# A minibinder against a GIY-YIG domain-containing protein from Actinomycetes

Target sequence: MRSEPGLIAGPVLLGRAVAKLPIVAGPWLTRAQLTPMPFADYPLLARGGIVCAIYLITDPQGRVRWLGQSNRADDLAGRMRQHDANPARQKVFAQLRFLHLHDFTPTKALDVIEGKCADVLRLRGTMGARRWPSSADWPHSLAASGPVSA

Starting binder sequence: SEEIDEFLEALRDILFGDDDDDDDDDEENPFKDEVTPENYRLFDQFAEAARRGDLARLRELQAENRRLRRQGDLVAFIMYWNIRYMIRELEQ

Predicted structure:
């Protein structure tokens, strides 16, 4: 029972907000790609086999236009391809950042990480926002997964 | 380094920040009323060790936060993981 956010008119993305994202992912983080890559380069992601991710897309002025997740239903590259097929999104999507999460990240953890990312990026009240998943269970949801690798 | 300082400020804000006034009615800070004097002390020591790249000290602080985490301290749980992240960043 998950609502997906839509195209938003978000704030200008600040470095200090980006710096919070790896912290939010907690024990599930494999790698953080915080340096922006061009959105149009997303086909290169197919080589990396990135399945579970939280991703963030900004427009040419650096404003947040999308925060979302990929999972085993659609990998990261597949999700970007879906976005690229939408003319309204294609017109505004310029830069991509992402948190690559472990392939077996539970759905609950993936959802709560996405919701907490929306909190730290201050997206929940933005024009056009849909409700991201609740972050109320963060960090308890991360702790419930137990110690990840000692 | 500037990257380390930015990370430390981000972590401080997440664990100890009072509130961000613009957060709309949705989510409360999960650490409100849970932070202890020991959490603050260990954070300050972590920040000091991270800035000087002191891996041995970071491992000691990680062990302290692991102990608190096993006792149910959620702030220490987040600290433990982020000390590990810092160690990995410094070792690469």

All structures and binding outcomes described here were predicted by computation, and none was measured in an experiment.

## The binder's long loop

The binder bearing p.Phe31Tyr was predicted to engage the target about as tightly as the starting sequence, which remained the working design. In the binder's loop, Phe31 had rested against target Trp138 and Pro139, whereas tyrosine found no lasting partner. Elsewhere, binder Asp18 gained a salt bridge to target Arg16, and binder Glu27 no longer lay near the like charge of target Asp119. These changes may have offset the lost packing.

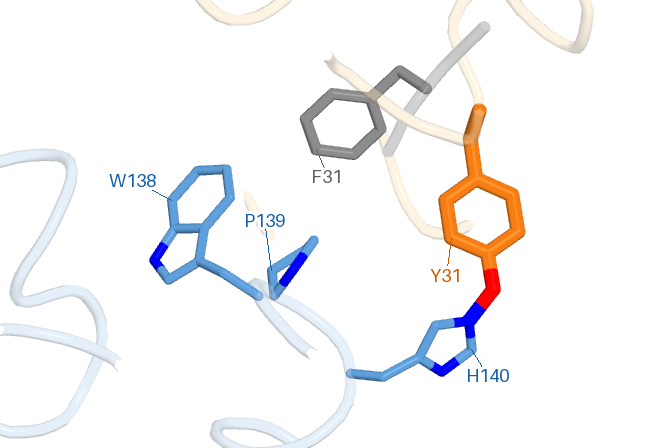
The p.Phe31Tyr swap beside target Trp138, Pro139 and His140, with the old side chain in gray, the new one in orange and target residues in blue. These views use one predicted model apiece and draw its polar contacts as dashes; the text counts only contacts that most of the models share.

The p.Asp22Ala design looked like a wash in the prediction and was set aside. Neither aspartate nor alanine held a stable contact from this loop position, so the charge that was removed probably had little part in recognition.

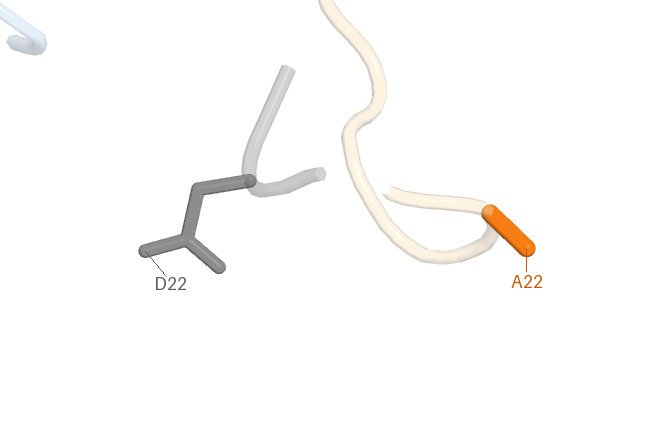
The p.Asp22Ala swap, with the old binder laid onto the new pose and no target residue near enough to draw.

## Helix 4 and a position in helix 3

The p.Trp81Tyr swap produced tighter predicted binding than the working design and was carried forward. Both rings, projecting from the binder's fourth helix, lay against target loop residues Gly26 and Pro27. Glycine and proline offer a shallow surface for an aromatic face, and the smaller ring may have fitted it more comfortably. Binder Glu27 also left the vicinity of target Asp119, but that had happened with p.Phe31Tyr without a net benefit, so the contacts did not fully explain the gain.

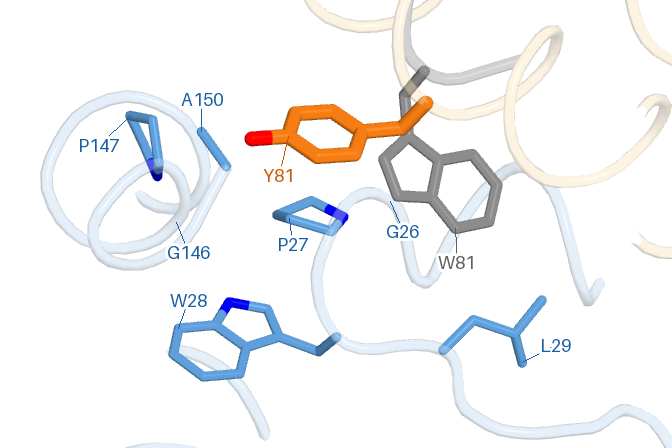
The p.Trp81Tyr swap, with target residues including Gly26, Pro27, Trp28 and Leu29.

With p.Asn82Ser added, the binder was modelled as engaging the target more tightly still, and the working design now carried both Tyr81 and Ser82. Asparagine at this helix 4 position had pressed against target Ile23, which serine only grazed. Meanwhile, binder Arg84 and Arg88 gained hydrogen bonds to the backbone of target Leu29. Removing a polar amide from beside a hydrophobic side chain plausibly let the helix settle into a better position.

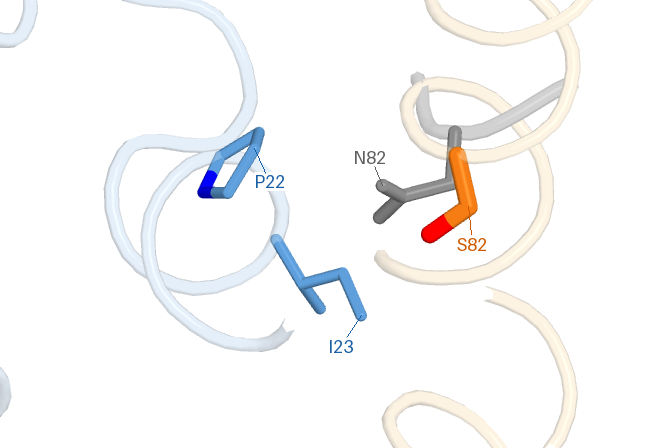
The p.Asn82Ser swap beside target Pro22 and Ile23.

The p.Arg69Lys design appeared to leave predicted binding where it was, and arginine stayed. The swap preserved a positive charge in binder helix 3, at a site where neither side chain made a persistent contact with the target.

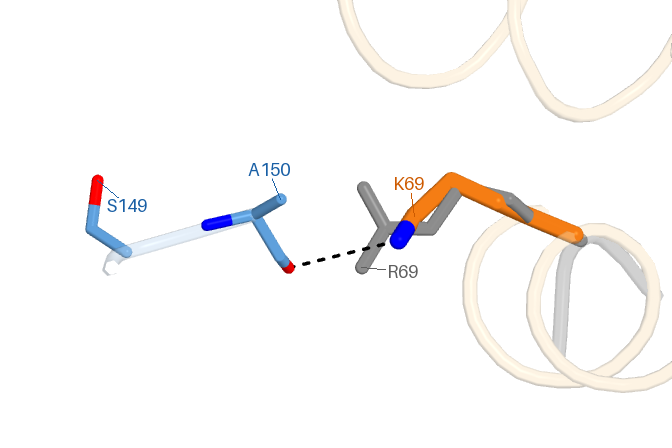
The p.Arg69Lys swap, shown with target Ser149 and Ala150.

Compared with the working design, p.Tyr85Phe gave roughly equivalent computed binding and was not retained. From helix 4, phenylalanine covered target Pro22 and Leu29 as tyrosine had. The ring therefore seemed to supply the useful contact with these nonpolar residues, with the hydroxyl adding little.

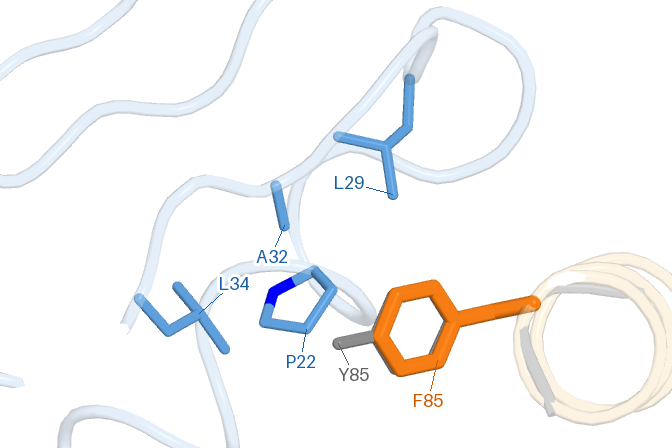
The p.Tyr85Phe swap among target Pro22, Leu29, Ala32 and Leu34.

The binder carrying p.Leu74Pro was expected to hold the target about as firmly as the working design, which stayed unchanged. Leu74, in helix 4, had leaned on target His140, and proline kept no regular contact. That interaction was apparently dispensable. Proline often disrupts a helix, and its place toward the start of this one may explain why it was tolerated.

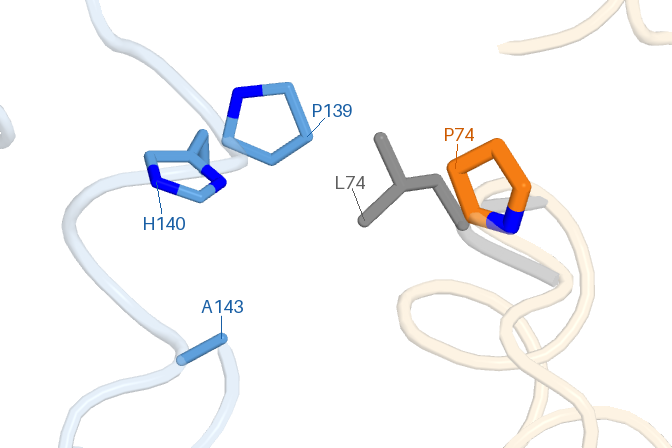
The p.Leu74Pro swap near target Pro139, His140 and Ala143.

## Helix 1 against the target's helix

The p.Ala10Thr design looked like a large step backward in predicted binding and was dropped. Ala10, in binder helix 1, sat against Ala19 and Lys20 in a target helix, and threonine met the same residues. Closely packed helices leave little room for a branched, polar side chain, and threonine also favors helical structure less than alanine does. Crowding was thus a reasonable inference, although the unchanged partners did not establish it. Binder Leu74 also lost its contact with target His140, but that loss had been harmless with p.Leu74Pro and more likely signalled a shift in how the binder sat.

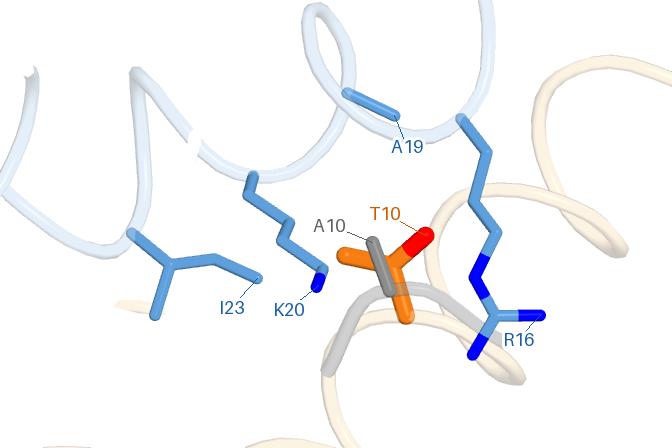
The p.Ala10Thr swap, with target Arg16, Ala19, Lys20 and Ile23.

## Side chains along helices 3 and 4

The p.Leu74Val swap yielded predicted binding on a par with the working design, and leucine was kept. Valine reached target Pro139 as well as His140, while binder Pro30 lost its contacts with target Trp138 and Pro139. Packing seemed to have been redistributed over this patch without a net gain.

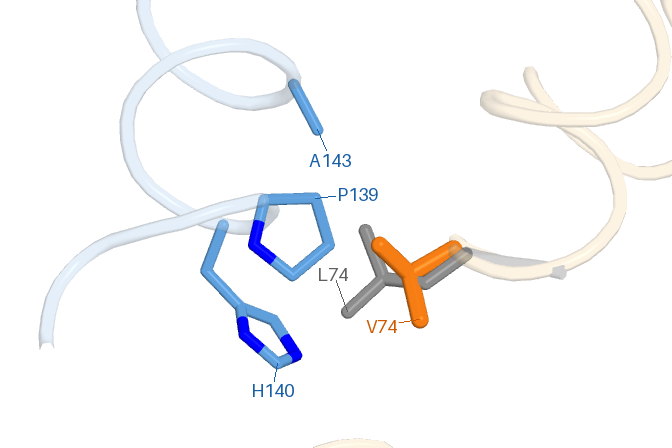
The p.Leu74Val swap near target Pro139, His140 and Ala143.

The binder bearing p.Arg69Ser was computed to engage the target about as tightly as the working design, and the swap was left behind. Serine, like arginine, had no settled target partner. Together with the lysine design, this suggested that neither length nor charge mattered much at this helix 3 site.

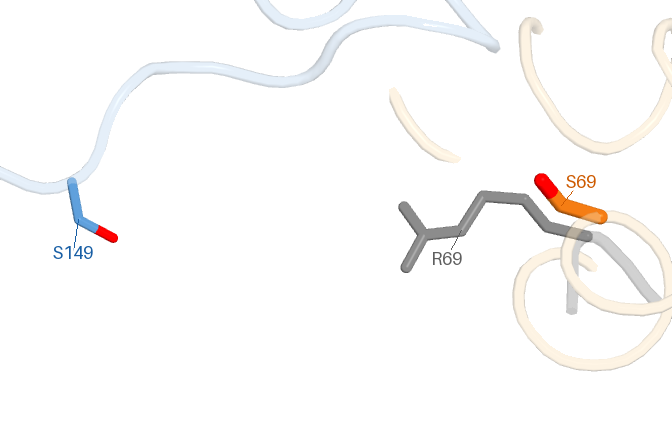
The p.Arg69Ser swap, shown with target Ser149.

The p.Ser82His design came out as a severe setback for predicted binding, so serine remained. Histidine packed against target Ile23, which serine had only brushed. At the same time, binder Glu6 lost its packing and backbone hydrogen bond with target Arg16, and binder Ile78 came away from target Trp138. A bulky ring here may have wedged the partners apart. That reading also fitted the earlier advantage of serine over asparagine: both larger polar residues touched target Ile23 more, and both fared worse than serine.

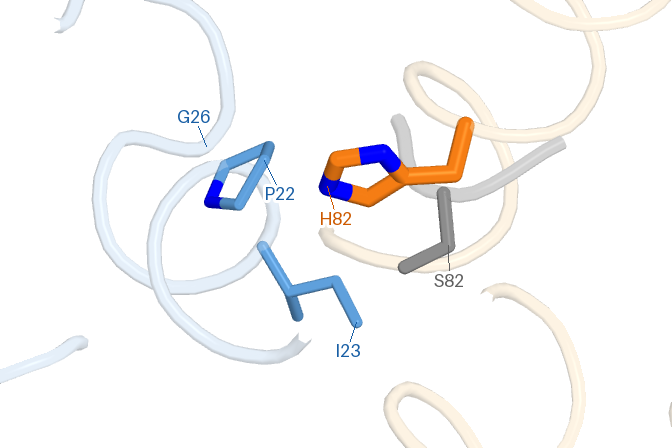
The p.Ser82His swap beside target Pro22, Ile23 and Gly26.

Set against the working design, p.Phe77Met produced much the same modelled binding and was not adopted. Phe77, in helix 4, had bridged target Pro27, Leu142 and Ala143. Methionine kept the leucine and alanine but exchanged Pro27 for Pro139. Binder Leu74 also gained contact with target Pro139, while binder Arg88 lost its hydrogen bond to the backbone of target Leu29. A flexible hydrophobic chain could apparently stand in for the ring.

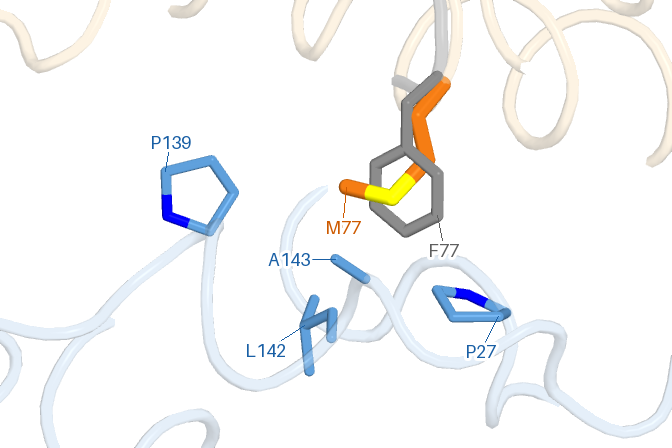
The p.Phe77Met swap among target Pro27, Pro139, Leu142 and Ala143.

## Helix 1 and the loop that follows it

The p.Glu6Asp design looked neither better nor worse in the prediction, and glutamate stayed. In helix 1, Glu6 had lain along target Gly15, Arg16 and Ala19 and formed a hydrogen bond to the Arg16 backbone. The shorter aspartate merely skimmed Ala19. Since giving up these contacts carried no evident cost, their partial loss was unlikely by itself to explain the result of p.Ser82His.

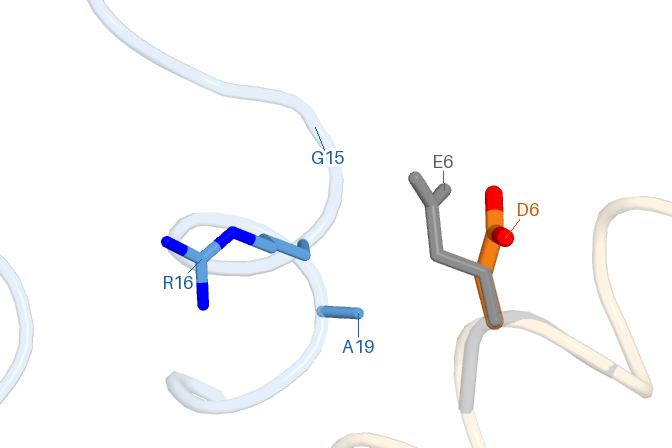
The p.Glu6Asp swap, with target Gly15, Arg16 and Ala19.

In the binder's loop, p.Pro30Glu gave computed binding comparable to that of the working design and was not carried forward. Proline had rested on target Trp138 and Pro139. Glutamate kept the Pro139 contact and formed a salt bridge with target Lys116. Charge pairs at a surface compete with water, and this one may have done no more than compensate for the lost tryptophan contact and proline's rigidity.

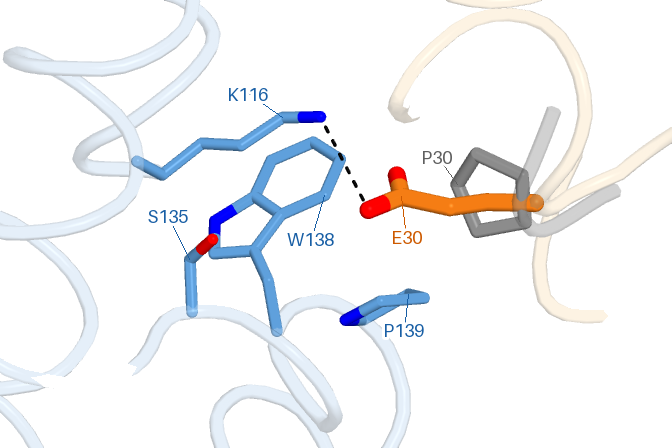
The p.Pro30Glu swap, with target Lys116, Ser135, Trp138 and Pro139.

The binder with p.Phe31Leu was predicted to grip the target about as well as the working design, and phenylalanine was retained. Leucine still touched target Pro139, but both it and the neighboring binder Pro30 were out of contact with target Trp138. As with tyrosine at this position, the loop seemed able to surrender some packing at little cost.

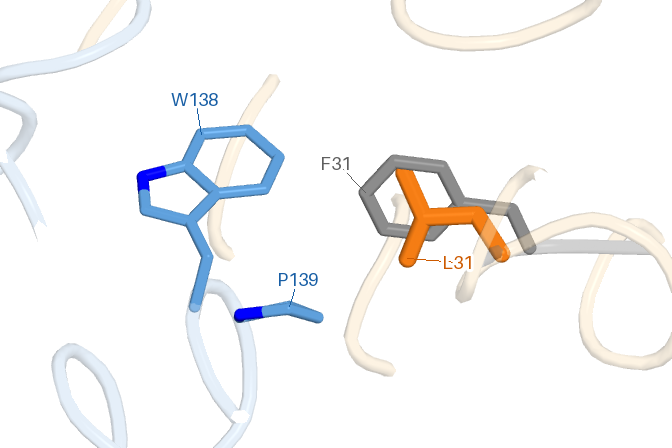
The p.Phe31Leu swap beside target Trp138 and Pro139.

## The interface as a whole

The best design overall was p.Trp81Tyr/p.Asn82Ser. Its predicted binding was far better than that of the starting binder, and its interface was modelled with confidence.

Final binder sequence: SEEIDEFLEALRDILFGDDDDDDDDDEENPFKDEVTPENYRLFDQFAEAARRGDLARLRELQAENRRLRRQGDLVAFIMYYSIRYMIRELEQ

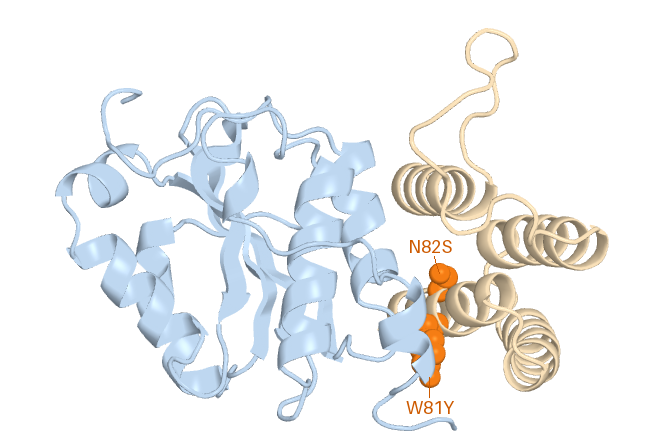
The whole final complex, with the target in pale blue, the binder in pale orange and the side chains changed by p.Trp81Tyr/p.Asn82Ser as orange spheres.

In the model, binder helices 1 and 4 carried most of the interface. From helix 1, Phe7, Leu11 and Ile14 gathered around target Ile23, and Asp13 formed a salt bridge with target Lys20. From helix 4, Ile78 met target Trp138, while Arg84 and Arg88 made hydrogen bonds to the target backbone around Leu29. None of these positions was swapped, so their importance could only be inferred from their contacts.

Among the positions tested, the predictions favored small side chains where the binder faced the target helix bearing Ala19, Lys20 and Ile23: alanine at binder position 10 and serine at 82. They preferred tyrosine to tryptophan at 81, over target Gly26 and Pro27. Either phenylalanine or methionine served as the hydrophobic residue at 77, and either tyrosine or phenylalanine as the ring at 85. Binder positions 6, 22, 30, 31, 69 and 74 tolerated the swaps tried without benefiting from them, even when a salt bridge was added. What the predictions most clearly disfavored was added polar bulk at the small positions, namely threonine at 10 and histidine at 82.